# Designing a minibinder for a LysR family protein

The target is the LysR family transcriptional regulator substrate-binding protein from Lactobacillus amylovorus.

Target sequence: MNVLFTVASPLISKIILRMQEVLPNISLNIHQKNSFAKDLEQFDFIISTAKIPNFNSIPITTEELLIGAKKGILPNKDFIELKDLEKYIFVGLDKETELQQTIDQFLMAHKIKLNYQYQSDEPATVRQLIASGIGIGFIPAISWQDFETKNITKAHIYPEAPRRTIYLNSPHHNLTDTQRLFSNEIANVFLQERDATTKYLLI

Starting minibinder: MKKEEVKETFKKFYSKLMNLIAELKDTSEFLADASASEKFYKLYLKEILSILEDIEKVIKDWKKFLFKVLKEEKK

In silico complex, binder last:
């Protein structure tokens, strides 16, 4: 089974462990880079934040984007005001990434321009730069929930935050029983991670 | 408690609540649009219930804070 994750790559290991329990005989080929942008039909499933034209696209969950910062940088650990974001140096992904496109659409809608002094095409590098304290950044609340939990403030954005929908996409109009079980178990993983994230943020 | 501290605490609760309301709206739309399988229908119902429980907790904590503030104003 070929699966592309254009987003939510930090959850891949949790998904694989869950699939080992439910589908122990399945072979998974996991792709994280879209080097096959013109031939998406080779994948049995694509996890993304946009519906893919002519695919069967099922919403799995919605995900708030938070501000992540090294502890001590933000004056309030629980929230940051949207109007105050321009005061900070930002770390971001390349403009071609789905996460950065979601952020850029939100910023444009609110007429906000941020100082993206540091950018990388690797999410792991963005996380390291945020953890270093050289800048702050948008972080997906569910997908990146395990990111530096002890050393990072994850603040809500007042009065409004960007959000994204995570879709499970398939080129198949009819799923096999194995494909159906896989799709259901991915949705269960995201539900479980959402519940864990929400309890953390509400405390 | 100082007025500014009360205002900041209200912004905290507002941010948490508005995120949950936005999530409830989106998840309810998944349910309404559902040509999805019976399994996904049940998953959306479970998500909605979880969101409602989280909303209830935020409201309860916000009311508890407001009662504390109002009790201090009697002095």
């Amino acid at each position: 089974m070929n699966v592309l994750f254009t987003v939510a790559s930090p959850l891949i290991s949790k998904i694989i462990l869950r699939m080992q329990e439910v589908l122990p005989n399945i072979s998974l080929n996991i792709h994280q880079k879209n080097s096959f942008a013109k031939d998406l039909e080779q994948f049995d499933f694509i996890i993304s934040t946009a519906k893919i034209p002519n695919f069967n696209s099922i919403p799995i969950t919605t995900e708030e984007l938070l501000i992540g910062a090294k502890k001590g940088i933000l004056p309030n650990k629980d929230f940051i005001e949207l109007k105050d974001l321009e005061k900070y140096i930002f770390v971001g992904l390349d403009k071609e990434t789905e996460l950065q496109q979601t952020i850029d659409q939100f910023l444009m809608a609110h007429k906000i321009k941020l100082n993206y002094q540091y950018q990388s095409d690797e999410p792991a590098t963005v996380r390291q730069l945020i953890a270093s304290g050289i800048g702050i950044g948008f972080i997906p609340a569910i997908s990146w929930q395990d990111f530096e939990t002890k050393n990072i403030t994850k603040a809500h954005i007042y009065p409004e935050a960007p959000r994204r929908t995570i879709y499970l996409n398939s080129p198949h109009h009819n799923l096999t029983d194995t494909q159906r079980l896989f799709s259901n178990e991915i949705a269960n993983v995201f539900l479980q991670e959402r519940d864990a994230t929400t309890k953390y943020l509400l405390i | 408690m100082k007025k500014e501290e009360v205002k900041e605490t209200f912004k905290k609760f507002y941010s948490k609540l508005m995120n949950l309301i936005a999530e409830l709206k989106d998840t309810s739309e998944f349910l309404a649009d559902a040509s999805a399988s019976e399994k996904f229908y049940k998953l959306y119902l479970k998500e909605i219930l979880s969101i409602l429980e989280d909303i209830e907790k935020v409201i309860k904590d916000w009311k508890k804070f407001l009662f504390k503030v109002l009790k201090e104003e009697k002095k």

Nothing here is measured in a laboratory: all structures and binding outcomes are computational predictions.

## 1. What happens when Phe40 becomes Leu?

The starting design is our template, the design to beat. Its Phe40 rests against target Ile58, Ser183 and Ala187. Changing Phe40 to Leu is predicted to impair binding, so the template stays. Leucine only grazes target Ile58, Asn184 and Ala187, and is probably too small to cover this patch.

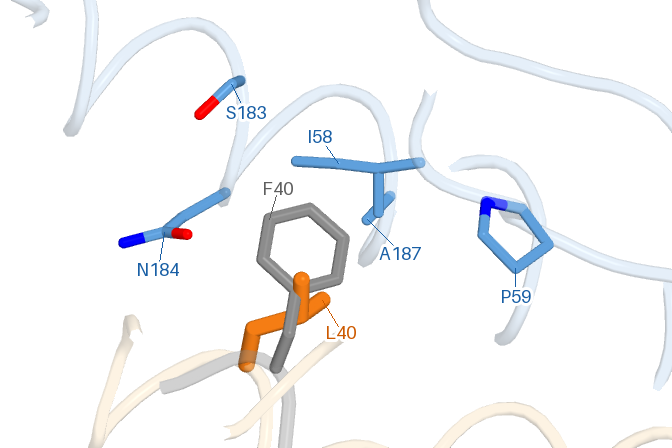
Phe40 to Leu near target Ile58, Ser183 and Ala187, with the old side chain gray, the new one orange and target residues blue. These views use one predicted model apiece and draw its polar contacts as dashes; the text goes by what most predictions agree on, which may be fewer bonds.

## 2. Does position 26 need its charge?

The binder's Asp26 touches target Thr62 and forms a salt bridge with target Arg163. With Asp26 to Leu, predicted binding is improved, and this design becomes the template. Leucine gives up the bridge but lies against both residues. Close contact with the arginine's long side chain may be worth more than aspartate's charge alone.

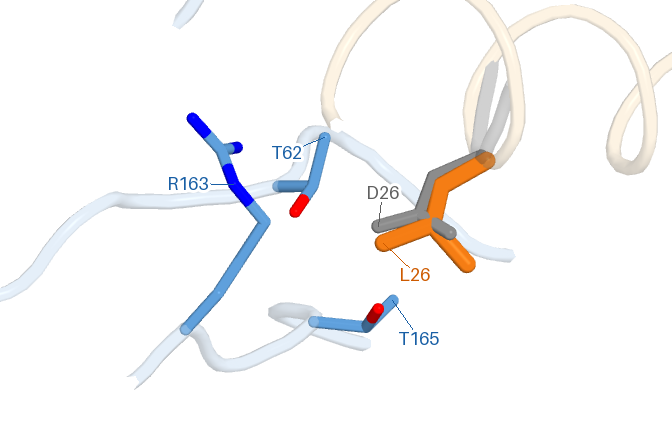
Asp26 to Leu beside target Thr62 and Arg163.

## 3. How does Asp compare with Phe at position 30?

The replacement is Phe30 to Asp, removing a ring that contacts target Pro59, Thr61 and Thr165. The result is expected to be a much weaker binder and is discarded. No reliable bound arrangement emerges. Aspartate likely offers too little nonpolar surface, and burying its charge would be costly.

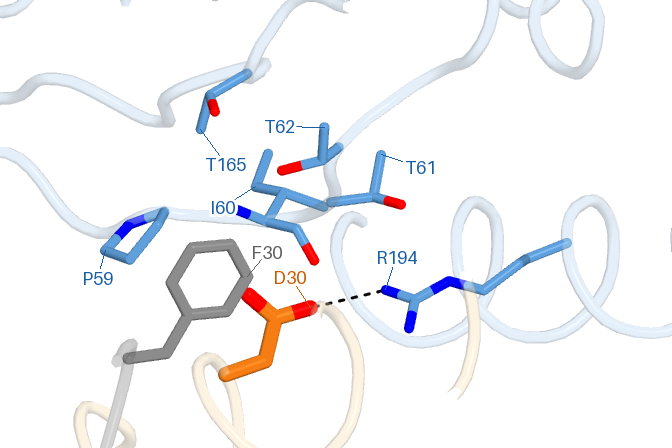
Phe30 to Asp near target Pro59, Thr61 and Thr165.

## 4. What do Asp8 and Glu10 do together?

Glu8 to Asp is paired with Phe10 to Glu. In the template, Glu8 leans on target Phe79, while Phe10 just brushes target Tyr158. The pair is predicted to improve binding, and both replacements are carried forward. Asp8 still meets Phe79, and Glu10 has no lasting target contact. The contacts do not explain the gain, and neither replacement can be credited alone.

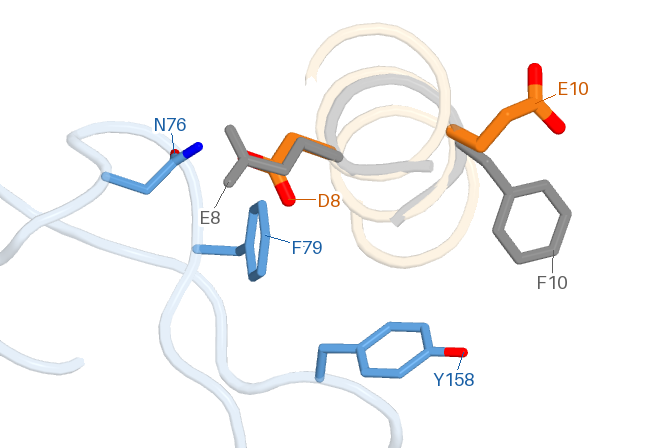
Glu8 to Asp and Phe10 to Glu, with target Phe79 and Tyr158.

## 5. Does the length of the acid at position 23 matter?

Glu23 to Asp shortens a binder residue that touches target Thr62 and forms a salt bridge with target Arg194. Predicted binding is reduced, so Glu23 stays. Yet aspartate keeps both interactions and adds a bridge to target Arg163. The contacts leave the loss unexplained, a reminder that more salt bridges need not make a better design.

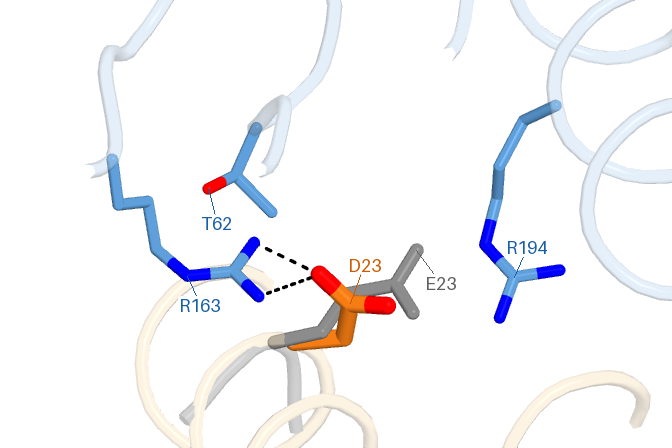
Glu23 to Asp with target Thr62, Arg163 and Arg194.

## 6. What if two glutamates change at once?

This round combines Glu23 to Asn with Glu47 to Lys. Glu23 meets target Thr62 and Arg194, and Glu47 rests on target Leu191. The variant is far inferior by the score and is dropped. It cannot be placed on the target with any certainty. Losing two acids and adding a base near target Arg194 may be unfavorable, though the two effects cannot be separated.

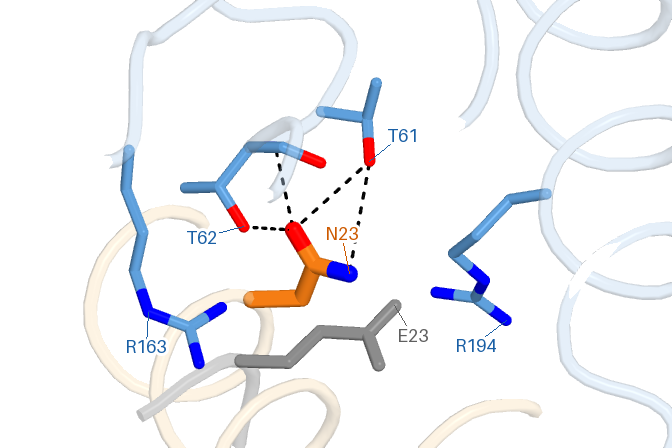
Glu23 to Asn near target Arg163 and Arg194.

## 7. Is position 39 sensitive to charge?

Lys39 to Asp reverses the charge of a binder residue lying against target Asn184. Predicted binding is essentially unchanged, and the template keeps its lysine. Aspartate holds the contact and adds a hydrogen bond to Asn184. This neutral, polar partner seems to accept either charge.

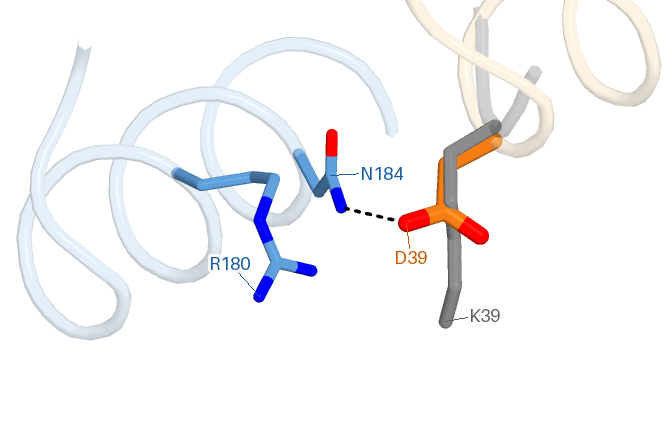
Lys39 to Asp beside target Arg180 and Asn184.

## 8. How do Arg18 and Met40 fare?

Met18 to Arg comes with Phe40 to Met. Met18 has no consistent target partner, whereas Phe40 contacts target Ile58, Ile60, Ser183 and Ala187. Together they are predicted to impair binding severely, and neither is kept.

Arg18 gains a hydrogen bond to the backbone of target Pro159 and a salt bridge with target Glu160, but Met40 reaches only Ala187. Losing the ring's broad contact is a plausible cause, although Arg18 may share the blame.

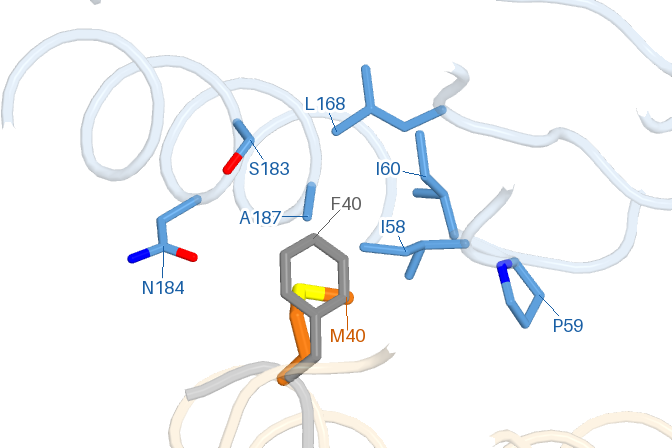
Phe40 to Met near target Ile58, Ile60, Ser183 and Ala187.

## 9. What does isoleucine do at positions 11 and 58?

The binder's replacements are Lys11 to Ile and Val58 to Ile. Lys11 lies along target Phe79 and Tyr158 and forms a salt bridge with target Glu81; Val58 touches target Leu202. Predicted binding is sharply reduced, so the template stands.

The isoleucines keep the nonpolar contacts, but the bridge disappears, and the binder's Ser15 and Lys16 lose touch with target His156. Lysine may suit this spot because it offers both a hydrocarbon stem and a charged tip, though the pairing leaves that uncertain.

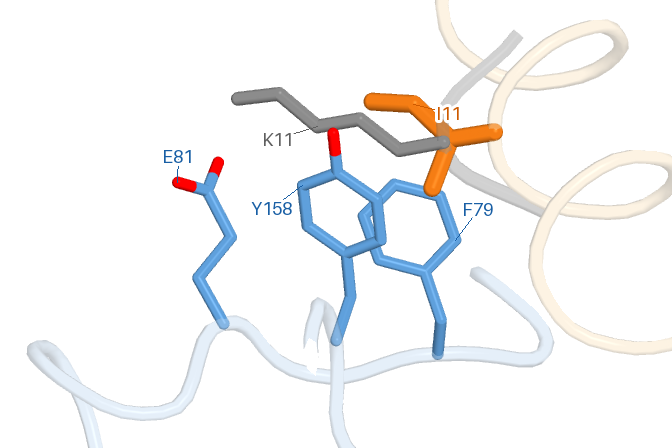
Lys11 to Ile with target Phe79, Glu81 and Tyr158.

## 10. Which charge suits position 54?

Asp54 to Arg replaces a binder residue that bridges to target Arg194 and contacts target Thr198 and Leu202. This design is expected to be a far weaker binder, and Asp54 remains. Arginine hydrogen bonds to Thr198 but brings its positive charge close to Arg194. Trading attraction for repulsion probably outweighs the new bond.

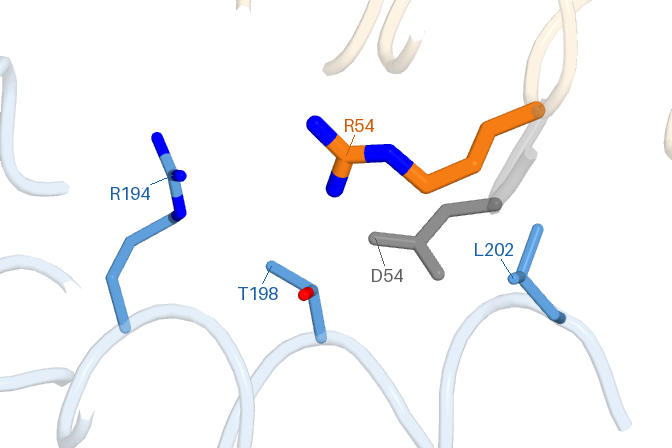
Asp54 to Arg near target Arg194, Thr198 and Leu202.

## 11. What comes of glutamates at positions 26 and 34?

Leu26 to Glu is combined with Ala34 to Glu. Leu26 sits against target Thr62 and Arg163, while Ala34 has no regular target contact. The design is expected to be a stronger binder and becomes the template.

Glu26 keeps both contacts, adding a hydrogen bond to Thr62 and a salt bridge with Arg163. It appears to unite leucine's packing with aspartate's charge. Glu34 finds no stable target partner, but its contribution cannot be ruled out.

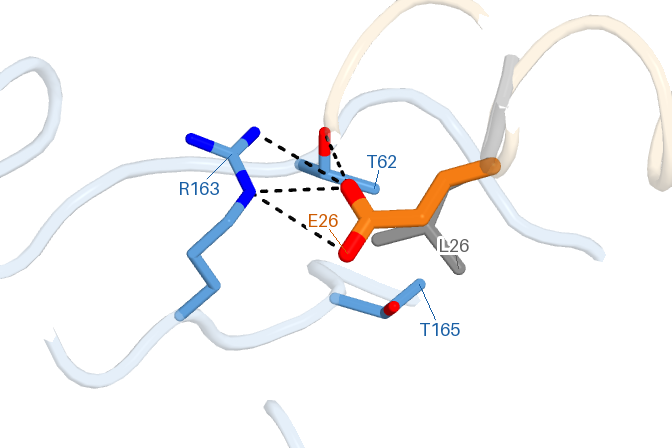
Leu26 to Glu beside target Thr62 and Arg163.

## 12. How do Glu43 and Asp47 affect the second helix?

Here Leu43 to Glu accompanies Glu47 to Asp. Leu43 nestles against target Ile60, Ala187 and Leu191, and Glu47 skims target Ile60, Thr61 and Leu191. The pair is inferior by the score and is set aside. Glu43 retains only Leu191, which Asp47 hardly reaches. A charged residue at position 43 is probably a poor match for this nonpolar patch, though it is not tested alone.

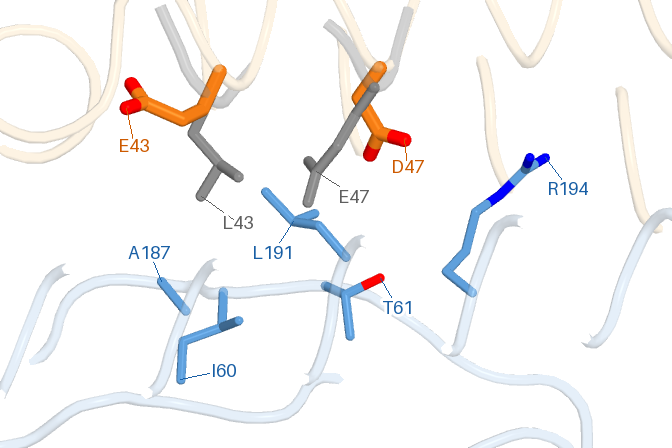
Leu43 to Glu and Glu47 to Asp near target Ile60, Ala187 and Leu191.

## 13. What does arginine do at position 26?

The template's Glu26 hydrogen bonds to target Thr62 and forms a salt bridge with target Arg163. Changing Glu26 to Arg is predicted to impair binding greatly, so glutamate stays. Arginine still touches Thr62 but loses both bonds and puts a like charge beside Arg163. Since neutral leucine is tolerated here, repulsion is the likely problem.

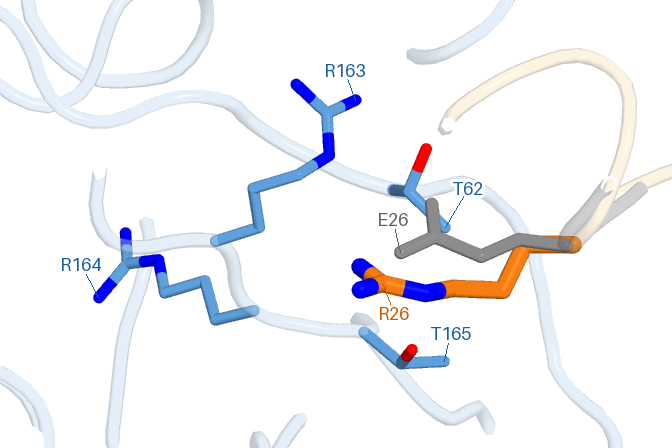
Glu26 to Arg beside target Thr62 and Arg163.

## 14. What follows from Tyr12 and Leu23?

Lys12 to Tyr and Glu23 to Leu remove two binder charges. Lys12 touches target Asp78, and Glu23 bridges to target Arg194. Predicted binding is reduced, and both are rejected. The new residues meet the same partners, but Leu23 cannot form the bridge. The binder's Lys16 also loses its hydrogen bonds to the backbone of target Leu201 and Leu202. Either loss could contribute.

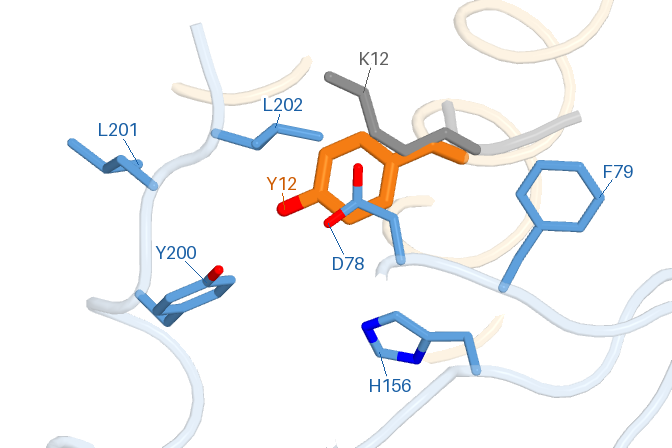
Lys12 to Tyr near target Asp78, Leu201 and Leu202.

## 15. How do His16 and Asn23 compare with the template?

Lys16 to His joins Glu23 to Asn. Lys16 contacts target His156 and hydrogen bonds to the backbone of target Leu201 and Leu202; Glu23 pairs with target Arg194. The variant is expected to be a weaker binder and is not adopted.

His16 swaps the Leu202 bond for one to His156, and Asn23 trades its salt bridge for a hydrogen bond to target Arg163. These neutral substitutes may hold less firmly than the charged originals, but their shares are unknown.

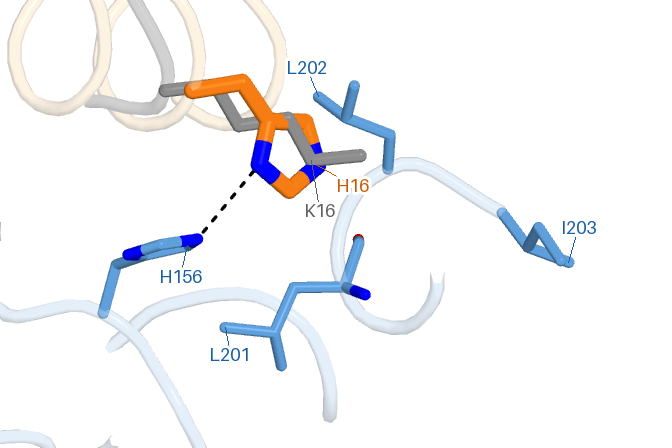
Lys16 to His with target His156, Leu201 and Leu202.

## 16. Is it the ring or the hydrophobicity that counts at position 30?

Phe30 to Leu keeps a nonpolar side chain where the binder meets target Pro59, Thr62 and Thr165. Predicted binding is much reduced, and Phe30 is retained. Leucine reaches only Pro59, and the binder's Tyr44 no longer rests against that proline. Together with the aspartate result, this suggests the site needs the breadth of the ring.

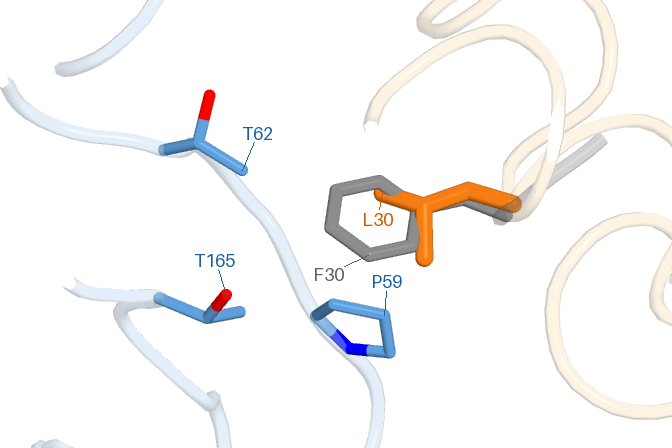
Phe30 to Leu near target Pro59, Thr62 and Thr165.

## 17. What is the effect of Lys20 with Met40?

Leu20 to Lys is tried with Phe40 to Met. Leu20 lightly touches target Arg194 and Thr198, and Phe40 contacts target Ile58, Leu168 and Ala187. The combination is predicted to impair binding, leaving the template as it is. Lys20 hydrogen bonds to Thr198 but sits near the positive Arg194, while Met40 misses Leu168. Repulsion and thinner packing could both be responsible.

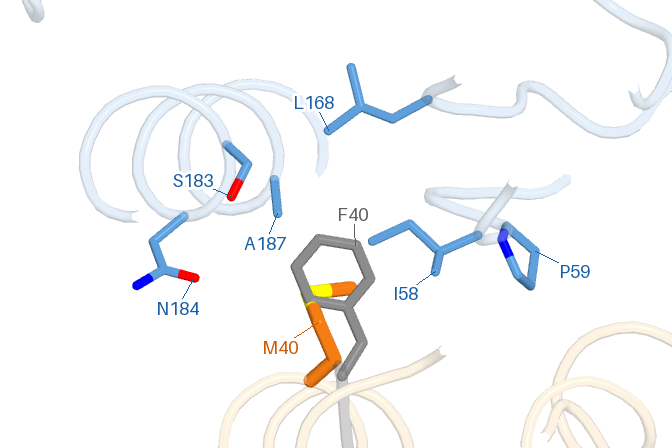
Phe40 to Met near target Ile58, Leu168 and Ala187.

## 18. How does lysine behave at position 54?

Asp54 to Lys replaces the binder's acid that pairs with target Arg194 and touches target Thr198 and Leu202. The design is inferior by the score, so aspartate stays. Lysine makes only a hydrogen bond to the backbone of Arg194. As with arginine, the lost salt bridge probably matters.

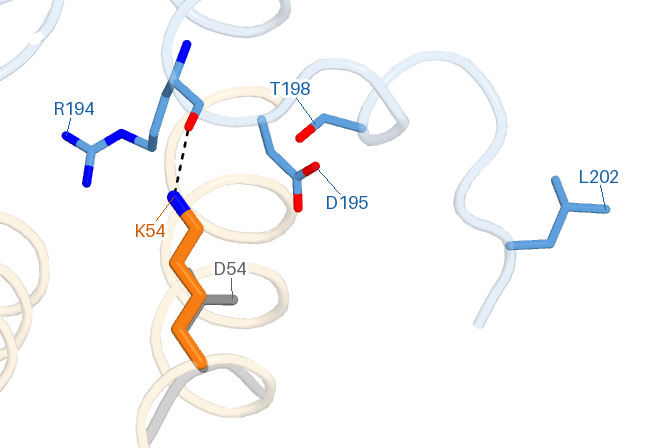
Asp54 to Lys near target Arg194, Thr198 and Leu202.

## What this target wants from a binder

The best design comes from round 11 and carries Glu8 to Asp, Phe10 to Glu, Asp26 to Glu and Ala34 to Glu. It is expected to be a much stronger binder than the start, and its interface is modelled with confidence.

Final minibinder: MKKEEVKDTEKKFYSKLMNLIAELKETSEFLADESASEKFYKLYLKEILSILEDIEKVIKDWKKFLFKVLKEEKK

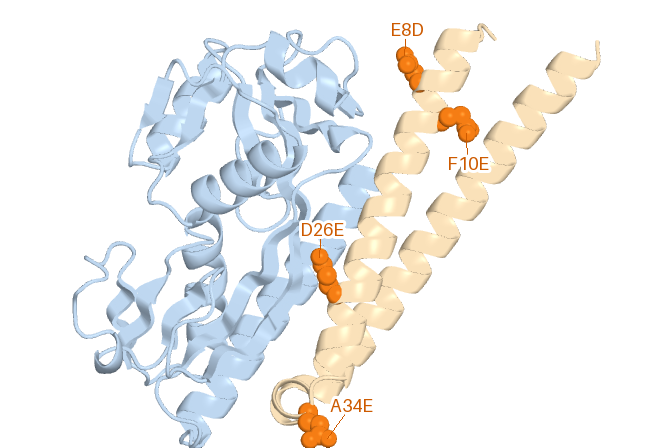
The final complex, with the target pale blue, the binder pale orange and side chains that differ from the start as orange spheres.

The predictions favor broad aromatic side chains at two binder positions: Phe30 against target Pro59, Thr62 and Thr165, and Phe40 against target Ile58, Leu168 and Ala187. Even leucine falls short at both. Nearby, Leu43 appears to suit the nonpolar patch of target Ile60, Ala187 and Leu191.

Around the target's arginines, they favor acids of a suitable length: Glu26 for Arg163, and Glu23 and Asp54 for Arg194. Packing also seems to count at position 26, where leucine outranks aspartate.

With evidence only from paired replacements, they also favor keeping the binder's Lys11 by target Glu81 and Lys16 by the backbone of target Leu201 and Leu202, along with the adopted Asp8, Glu10 and Glu34. Binder position 39 accepts either charge.

The changes to avoid, by these predictions, are shrinking either central phenylalanine, shortening Glu23 and placing positive charge beside target Arg163 or Arg194.